Side-chain swaps in a minibinder against a ChsH2 OB-fold protein

An exposed beta strand poses a chemical problem for a binder: its backbone amides and carbonyls are content in water, so whatever covers them has to replace the hydrogen bonds they give up, while also accommodating the neighbouring side chains. Here those side chains were a mix of nonpolar, polar and charged, and the target was a ChsH2 C-terminal OB-fold domain-containing protein from Actinomycetes.

Target sequence: MSTAADHADQILDDWLLDPSLAPAAGDEVLAPLYDAAQRGEVMLPFCAACAKPLELEQDICDGCGGGDRSWRAVAPHGTVHAATLMHRREPGLVHARGPYPIVDVELDSGHRLVMTTARPTDTAPRIGTAVHIAFRRLGDVVIPAIDTLEEDA

Starting minibinder, 66 residues: GYYFQKVVKDGNIINAIFEDDNGDIQIAEFYKSEESLEFAKIILKREFGMADHPDVIEEIVDVFRQ

Co-folded model of the target and the binder:
């Protein structure tokens, strides 16, 4: 049994988007997210005052009104909150052979992330499905993606 | 850009149909549920550029309520 091989496969090349659509590598606002993704970690913001989970672009805590953020690594587990199946053909930009999912995941930490799958698929996962957060390389940036739990009963 | 054409409901499947600048049809397929309604608004705004078109968003959202 090789756990080292499992770690080596944690970051997959992107299957869906042209590299020109990658987020900016020097994005200072989301740098903690992208830097941690390079290491295979999910790092997300919390309110520094009250520890409430914050959305990626949220400046003011909607629980206490604080303006400071604390980034912490979170467990890479969550559930499908909502999903859509995109029937979109954009030659040169979207490389999917058929429809592709966009999925709203609620992480165990309470954060919501909108992602697609790490592996090619033409279906959307069901609401309530347990997922693990994996990673995709798109251009020079690693971004989170969902991995459907194949061993999940 | 994307130009809204129509919304079609087939049971619990809701298809929002757009035309792009090349005249090609582009579709977002949603499952009808309370959870999906708010996500649909996000998708319409971010993926189809409907942030400045609240009338289109509400027309599609109204189908979720049928």
């Amino acid at each position: 049994m090789s756990t080292a091989a499992d770690h080596a496969d944690q970051i997959l090349d992107d299957w869906l988007l042209d590299p020109s659509l990658a987020p900016a590598a020097g994005d200072e606002v989301l740098a903690p997210l992208y830097d941690a993704a390079q290491r295979g970690e999910v790092m997300l913001p919390f309110c520094a005052a009250c520890a409430k989970p914050l959305e990626l672009e949220q400046d003011i805590c909607d629980g206490c009104g604080g303006g400071d953020r604390s980034w912490r690594a979170v467990a890479p587990h969550g559930t499908v909150h909502a999903a859509t199946l995109m029937h979109r053909r954009e030659p040169g930009l979207v490389h999917a052979r058929g429809p592709y999912p966009i999925v709203d995941v609620e992480l165990d930490s309470g954060h919501r992330l909108v992602m697609t799958t790490a592996r090619p698929t033409d279906t959307a996962p069901r609401i309530g499905t347990a997922v693990h957060i994996a990673f995709r390389r798109l251009g020079d940036v690693v971004i989170p993606a969902i991995d459907t739990l194949e061993e999940d009963a | 850009g994307y130009y809204f054409q129509k919304v079609v409901k087939d049971g619990n499947i809701i298809n929002a149909i757009f035309e792009d600048d090349n005249g090609d049809i582009q579709i977002a397929e949603f499952y009808k549920s309370e959870e999906s309604l708010e996500f649909a608004k996000i998708i319409l705004k971010r993926e189809f550029g409907m942030a400045d078109h609240p009338d289109v968003i509400e027309e599609i959202v109204d189908v979720f309520r049928q």

All structures and outcomes here were computed from a structural model, so treat them as likely but unverified by measurement.

At the start, the binder's third strand paired with the backbone of target Leu85 and His87, and its first helix lay across the adjacent surface. Each round was compared with the parent sequence, meaning the best design up to that point.

Round 1. Q26N shortened binder Gln26, a third-strand residue that rested against target Arg88 and hydrogen-bonded to the backbone of Arg89. The swap was predicted to render the binder far more potent at binding the target, and it was carried forward. Asn26 stayed against Arg88 but lost the hydrogen bond, so the contacts did not explain the gain. Possibly a shorter side chain had less freedom to lose on binding.

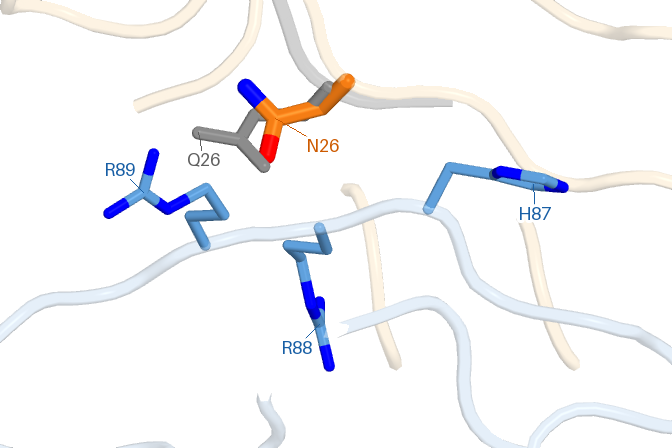
Q26N, with the old side chain in gray, the new one in orange, and target His87, Arg88 and Arg89 in blue. Dashes in these pictures mark polar contacts in a single prediction; the discussion ignores those that don't recur across predictions.

Round 2. L37M replaced binder Leu37, in the first helix, which had no persistent contact with the target. With this swap, predicted binding went up, and Met37 joined the parent sequence. The methionine made no lasting contact either, so any benefit was presumably indirect, perhaps through the way the helix sat within the binder.

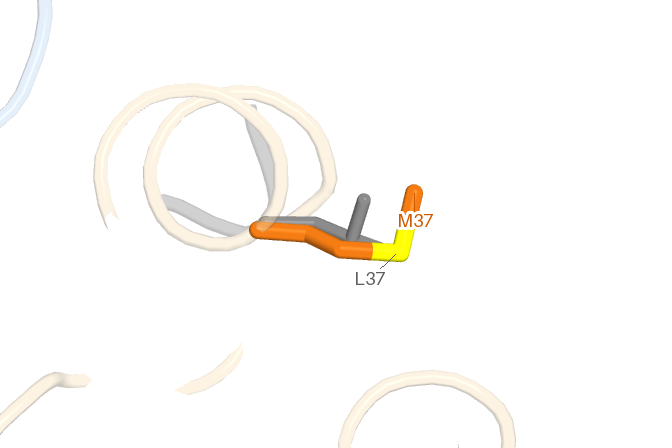
L37M, with no target residue near enough to be drawn.

Round 3. I43T changed binder Ile43, which reached from the first helix to target Thr84 and Ile102. Introducing it sharply decreased the computed affinity, so Ile43 stayed. Thr43 only grazed target Thr84 and Met86, and binder Glu29 lost a backbone hydrogen bond to Thr84. The smaller, more polar threonine probably left a nonpolar space underfilled and loosened the neighbouring strand.

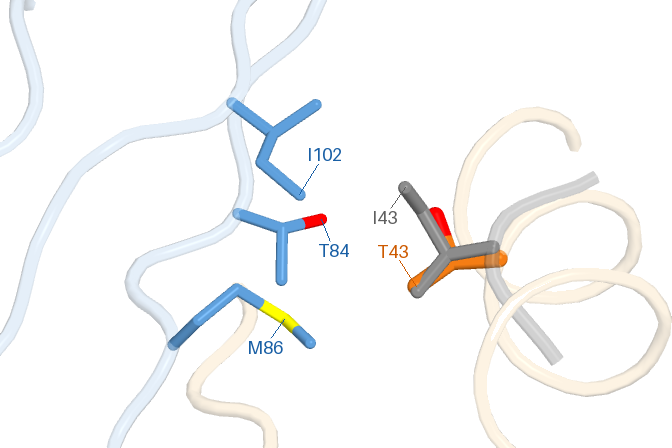
I43T beside target Thr84, Met86 and Ile102.

Round 4. F39R replaced binder Phe39, whose ring extended from the first helix onto target Ala82, Ala83, Thr84, Ile102, Asp104 and Val114. The variant showed much poorer predicted binding and was dropped. The binder docked differently, with Arg39 forming a salt bridge to target Glu90. The largely nonpolar patch likely could not accommodate a charge in place of the ring, and the new ion pair did not make up the loss.

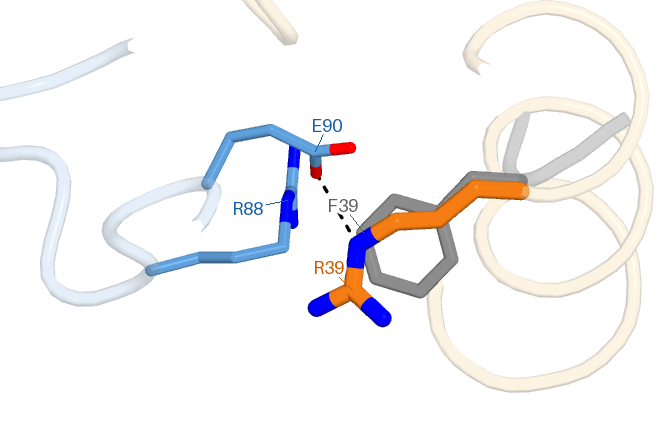
F39R near target Arg88 and Glu90, with the old binder laid onto the new pose.

Round 5. E29M altered binder Glu29 in the third strand, which lay against target Leu85, made backbone hydrogen bonds to Thr84 and Leu85, and hydrogen-bonded through its side chain to His87. Set against the parent sequence, the variant was modelled as a far weaker binder and was not kept. Met29 preserved everything except the bond to His87. That pointed to the carboxylate as important, since a thioether is a poor hydrogen-bond partner for histidine.

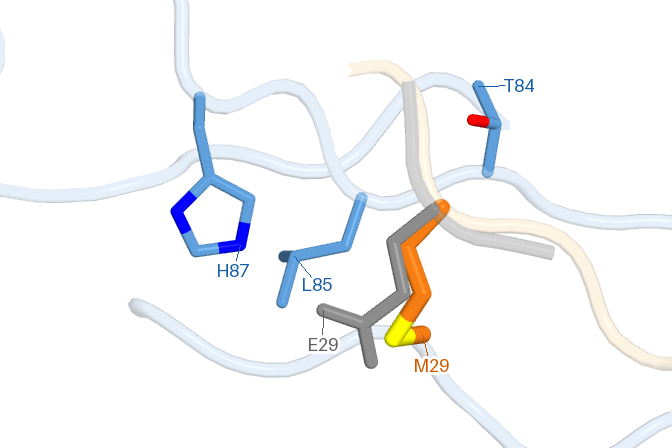
E29M alongside target Thr84, Leu85 and His87.

Round 6. N26Q put glutamine back in place of binder Asn26, which leaned on target Arg88. This rendered the binder less potent at binding in the model, so Asn26 remained. Gln26 kept the Arg88 contact and regained its hydrogen bond to the backbone of target Arg89. As in round 1, that bond brought no net benefit, perhaps because of the cost of ordering a longer side chain.

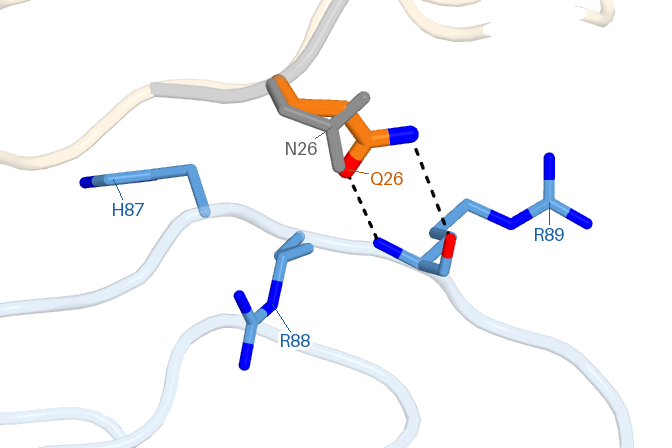
N26Q with target His87, Arg88 and Arg89.

Round 7. D10E and S36N came together. Binder Asp10, in the first strand, had no regular target contact, while Ser36, in the first helix, just brushed target Ala82, Ala83 and Ile127. With both swaps made, computed binding went up, and both were carried forward. Glu10 still had no stable partner on the target, but Asn36 settled against Ala82 and hydrogen-bonded to the Ala83 backbone, and binder Glu35 gained contact with target Ile127. The amide's longer reach was a plausible cause, although neither swap was tested alone.

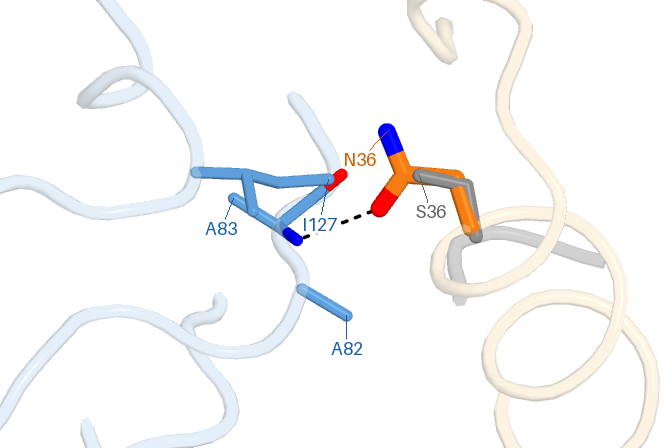
S36N next to target Ala82, Ala83 and Ile127.

Round 8. I27T changed binder Ile27, a third-strand residue that touched target His87 and paired with it backbone to backbone. Introducing it left the predicted affinity essentially unchanged, and the parent sequence was retained. Thr27 kept both interactions. Threonine is beta-branched like isoleucine and suits a strand, which was probably enough at this position.

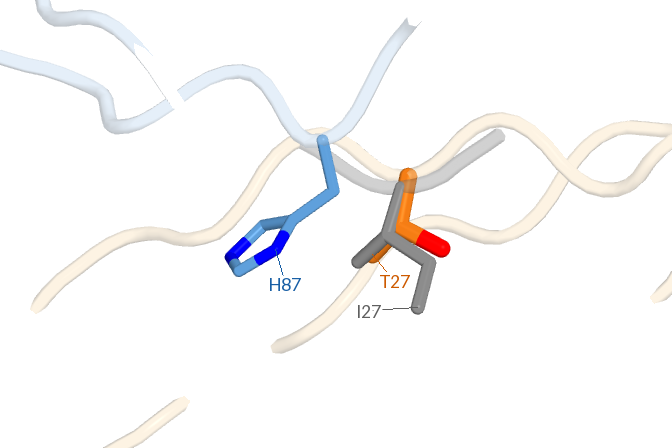
I27T beside target His87.

Round 9. Y2I replaced binder Tyr2, in the first strand, which contacted target Arg88 and hydrogen-bonded to Glu90. The variant showed about the same modelled binding and was not adopted. Ile2 had no bond to Glu90 and only skimmed Arg88. That arginine gained a hydrogen bond from binder Asn26 and lost its packing with binder Glu47. Either the tyrosine's loop contacts were worth little, or the rearrangement offset their loss.

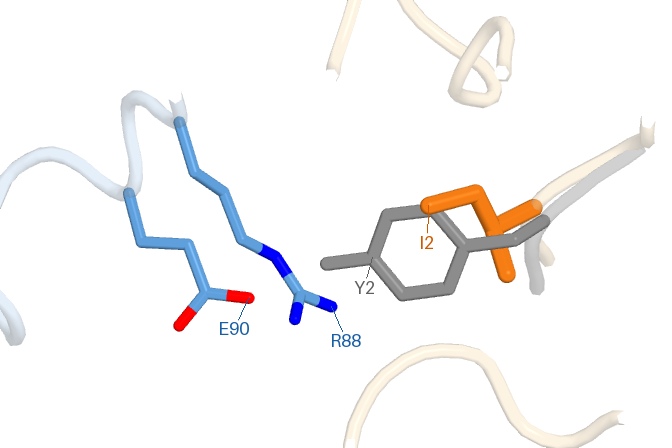
Y2I near target Arg88 and Glu90.

Round 10. F30T exchanged binder Phe30, a third-strand residue lying against target Thr84, for threonine. Compared with the parent sequence, the variant was predicted to be a much weaker binder and was discarded. The model could not place it reliably on the target, so there were no new contacts to interpret. The ring may have covered Thr84 while also supporting the binder's own fold.

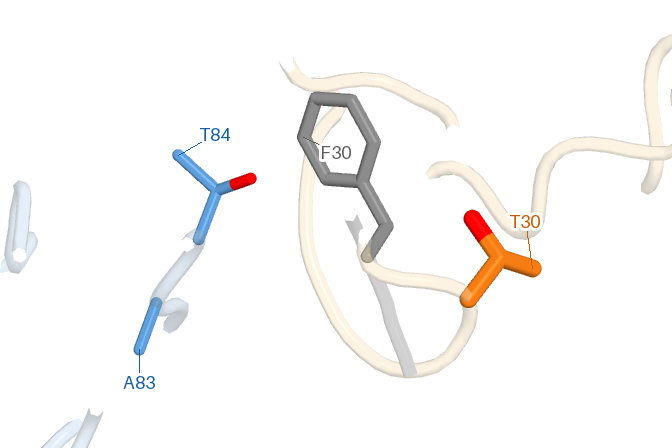
F30T with target Ala83 and Thr84.

Round 11. E29M was made in the parent sequence that now included Glu10 and Asn36, where binder Glu29 still engaged target Thr84, Leu85 and His87. The swap was again predicted to render the binder far less potent at binding, and Glu29 was kept. Once more only the His87 hydrogen bond disappeared, supporting the inference that backbone pairing alone was insufficient here.

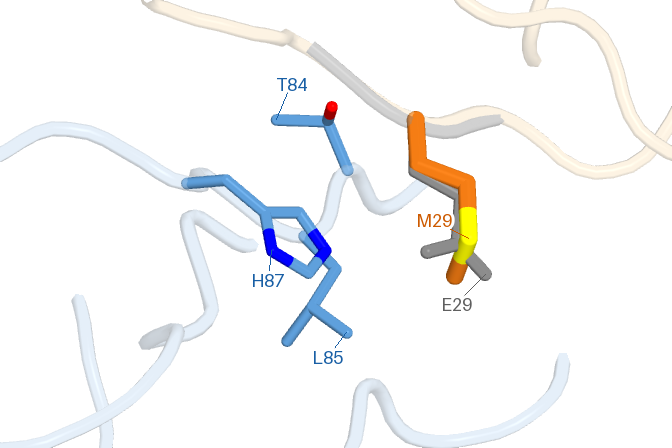
E29M facing target Thr84, Leu85 and His87.

Round 12. E47A trimmed binder Glu47, in the first helix, which touched target Met86, Arg88 and Ile102 and held Arg88 through both a salt bridge and a backbone hydrogen bond. With alanine there, predicted binding roughly stayed put, and the parent sequence stood. Ala47 retained only the backbone bond, while binder Tyr2 gained a hydrogen bond to target Arg88 and binder Asn26 gained one to the Arg89 backbone. These may have compensated, or the salt bridge may have been worth little in competition with water.

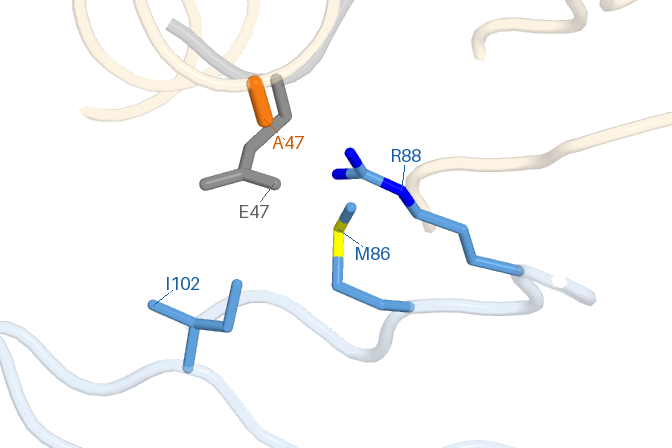
E47A beside target Met86, Arg88 and Ile102.

Round 13. F48V replaced binder Phe48, a first-helix residue resting on target Met86. Introducing it greatly decreased the expected affinity, so Phe48 stayed. Val48 made no sustained contact with the target, and neighbouring Glu47 lost its packing against target Met86 and Arg88. Valine was probably too short to reach the methionine, and its beta branch may also have disturbed the helix.

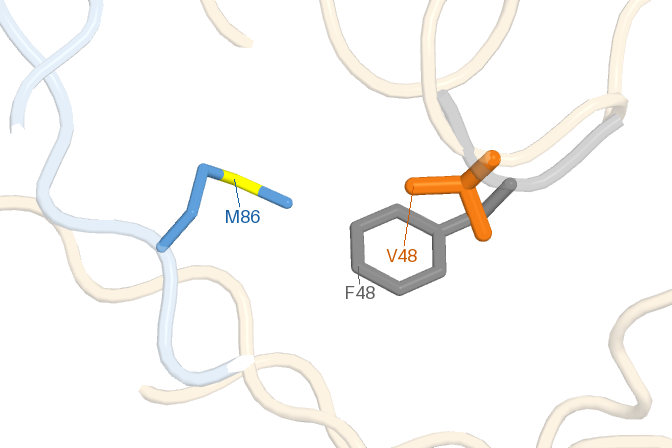
F48V next to target Met86.

Round 14. E47Y put an aromatic ring in place of binder Glu47, which contacted target Met86 and Ile102 and formed the salt bridge to Arg88. The variant showed practically unchanged binding in the model and was not carried forward. Tyr47 lay against Met86 and Ile102 but gave up the Arg88 interactions, and binder Tyr2 also lost its packing on that arginine. Together with E47A, this suggested that position 47 needed neither a charge nor a particular size.

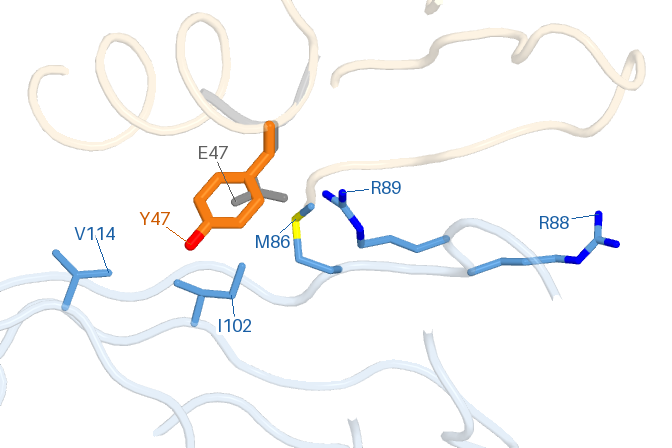
E47Y among target Met86, Arg88, Arg89, Ile102 and Val114.

Round 15. N26H and S33D changed binder Asn26, which touched target Arg88, and binder Ser33, a loop residue in glancing contact with target Ile127. Set against the parent sequence, the variant was a roughly equivalent binder by prediction, and neither swap was kept. His26 contacted target Arg88 and Glu90, and Asp33 sat more fully against Ile127, while binder Tyr2 and Glu47 lost their packing on Arg88. Gains and losses may have cancelled, but the individual effects could not be separated.

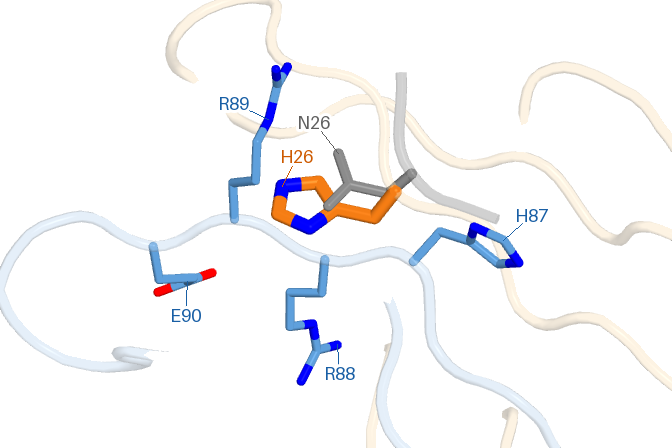
N26H with target His87, Arg88, Arg89 and Glu90.

Round 16. E29L and N36F replaced binder Glu29, which bonded to target Thr84, Leu85 and His87, and binder Asn36, which met target Ala82 and the Ala83 backbone. With both made, predicted binding went down steeply, and the pair was rejected. No trustworthy docked arrangement emerged. Neither new side chain could form hydrogen bonds, and losing the His87 bond would fit the E29M results, but the blame could not be assigned to either swap alone.

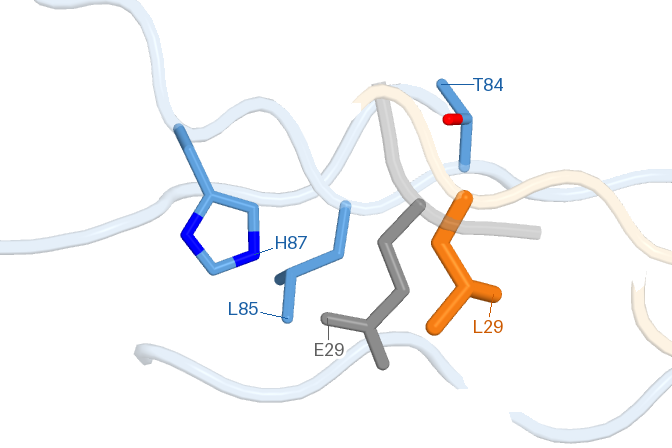
E29L alongside target Thr84, Leu85 and His87.

The best design overall came from round 7. It carried D10E, Q26N, S36N and L37M, had a confidently modelled interface, and was predicted to bind far better than the start.

Final sequence: GYYFQKVVKEGNIINAIFEDDNGDINIAEFYKSEENMEFAKIILKREFGMADHPDVIEEIVDVFRQ

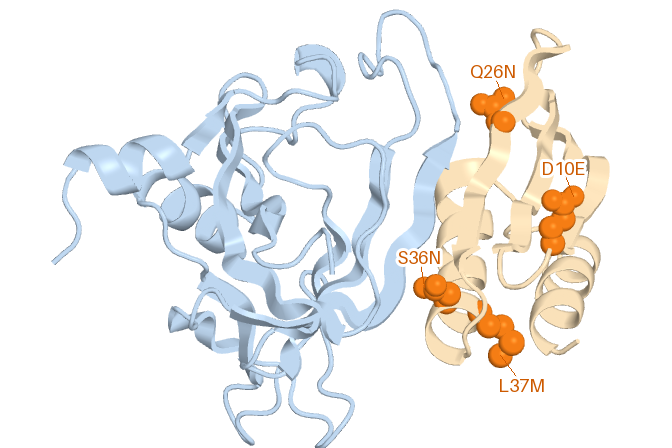
The whole final complex, with the target in pale blue, the binder in pale orange, and side chains that differ from the start as orange spheres.

For this target, the predictions favored a binder strand paired with the backbone of target Leu85 and His87, with a glutamate at binder position 29 to hydrogen-bond to the histidine. They also favored large nonpolar binder side chains next to that pairing: Phe30 on target Thr84, Phe39 on the patch around Ala82, Ile102 and Val114, Ile43 on Thr84 and Ile102, and Phe48 on Met86. Elsewhere in the binder they preferred asparagine to glutamine at 26, methionine to leucine at 37, and Asn36 together with Glu10.

Binder positions 2, 27 and 47 tolerated the swaps tried, and additional polar contacts to the target loop from Arg88 to Glu90 were a poor guide to predicted affinity. The changes to avoid, according to the model, were shrinking the side chains at 30, 43 or 48, putting a charged residue such as arginine at 39, and trading Glu29 for a nonpolar residue.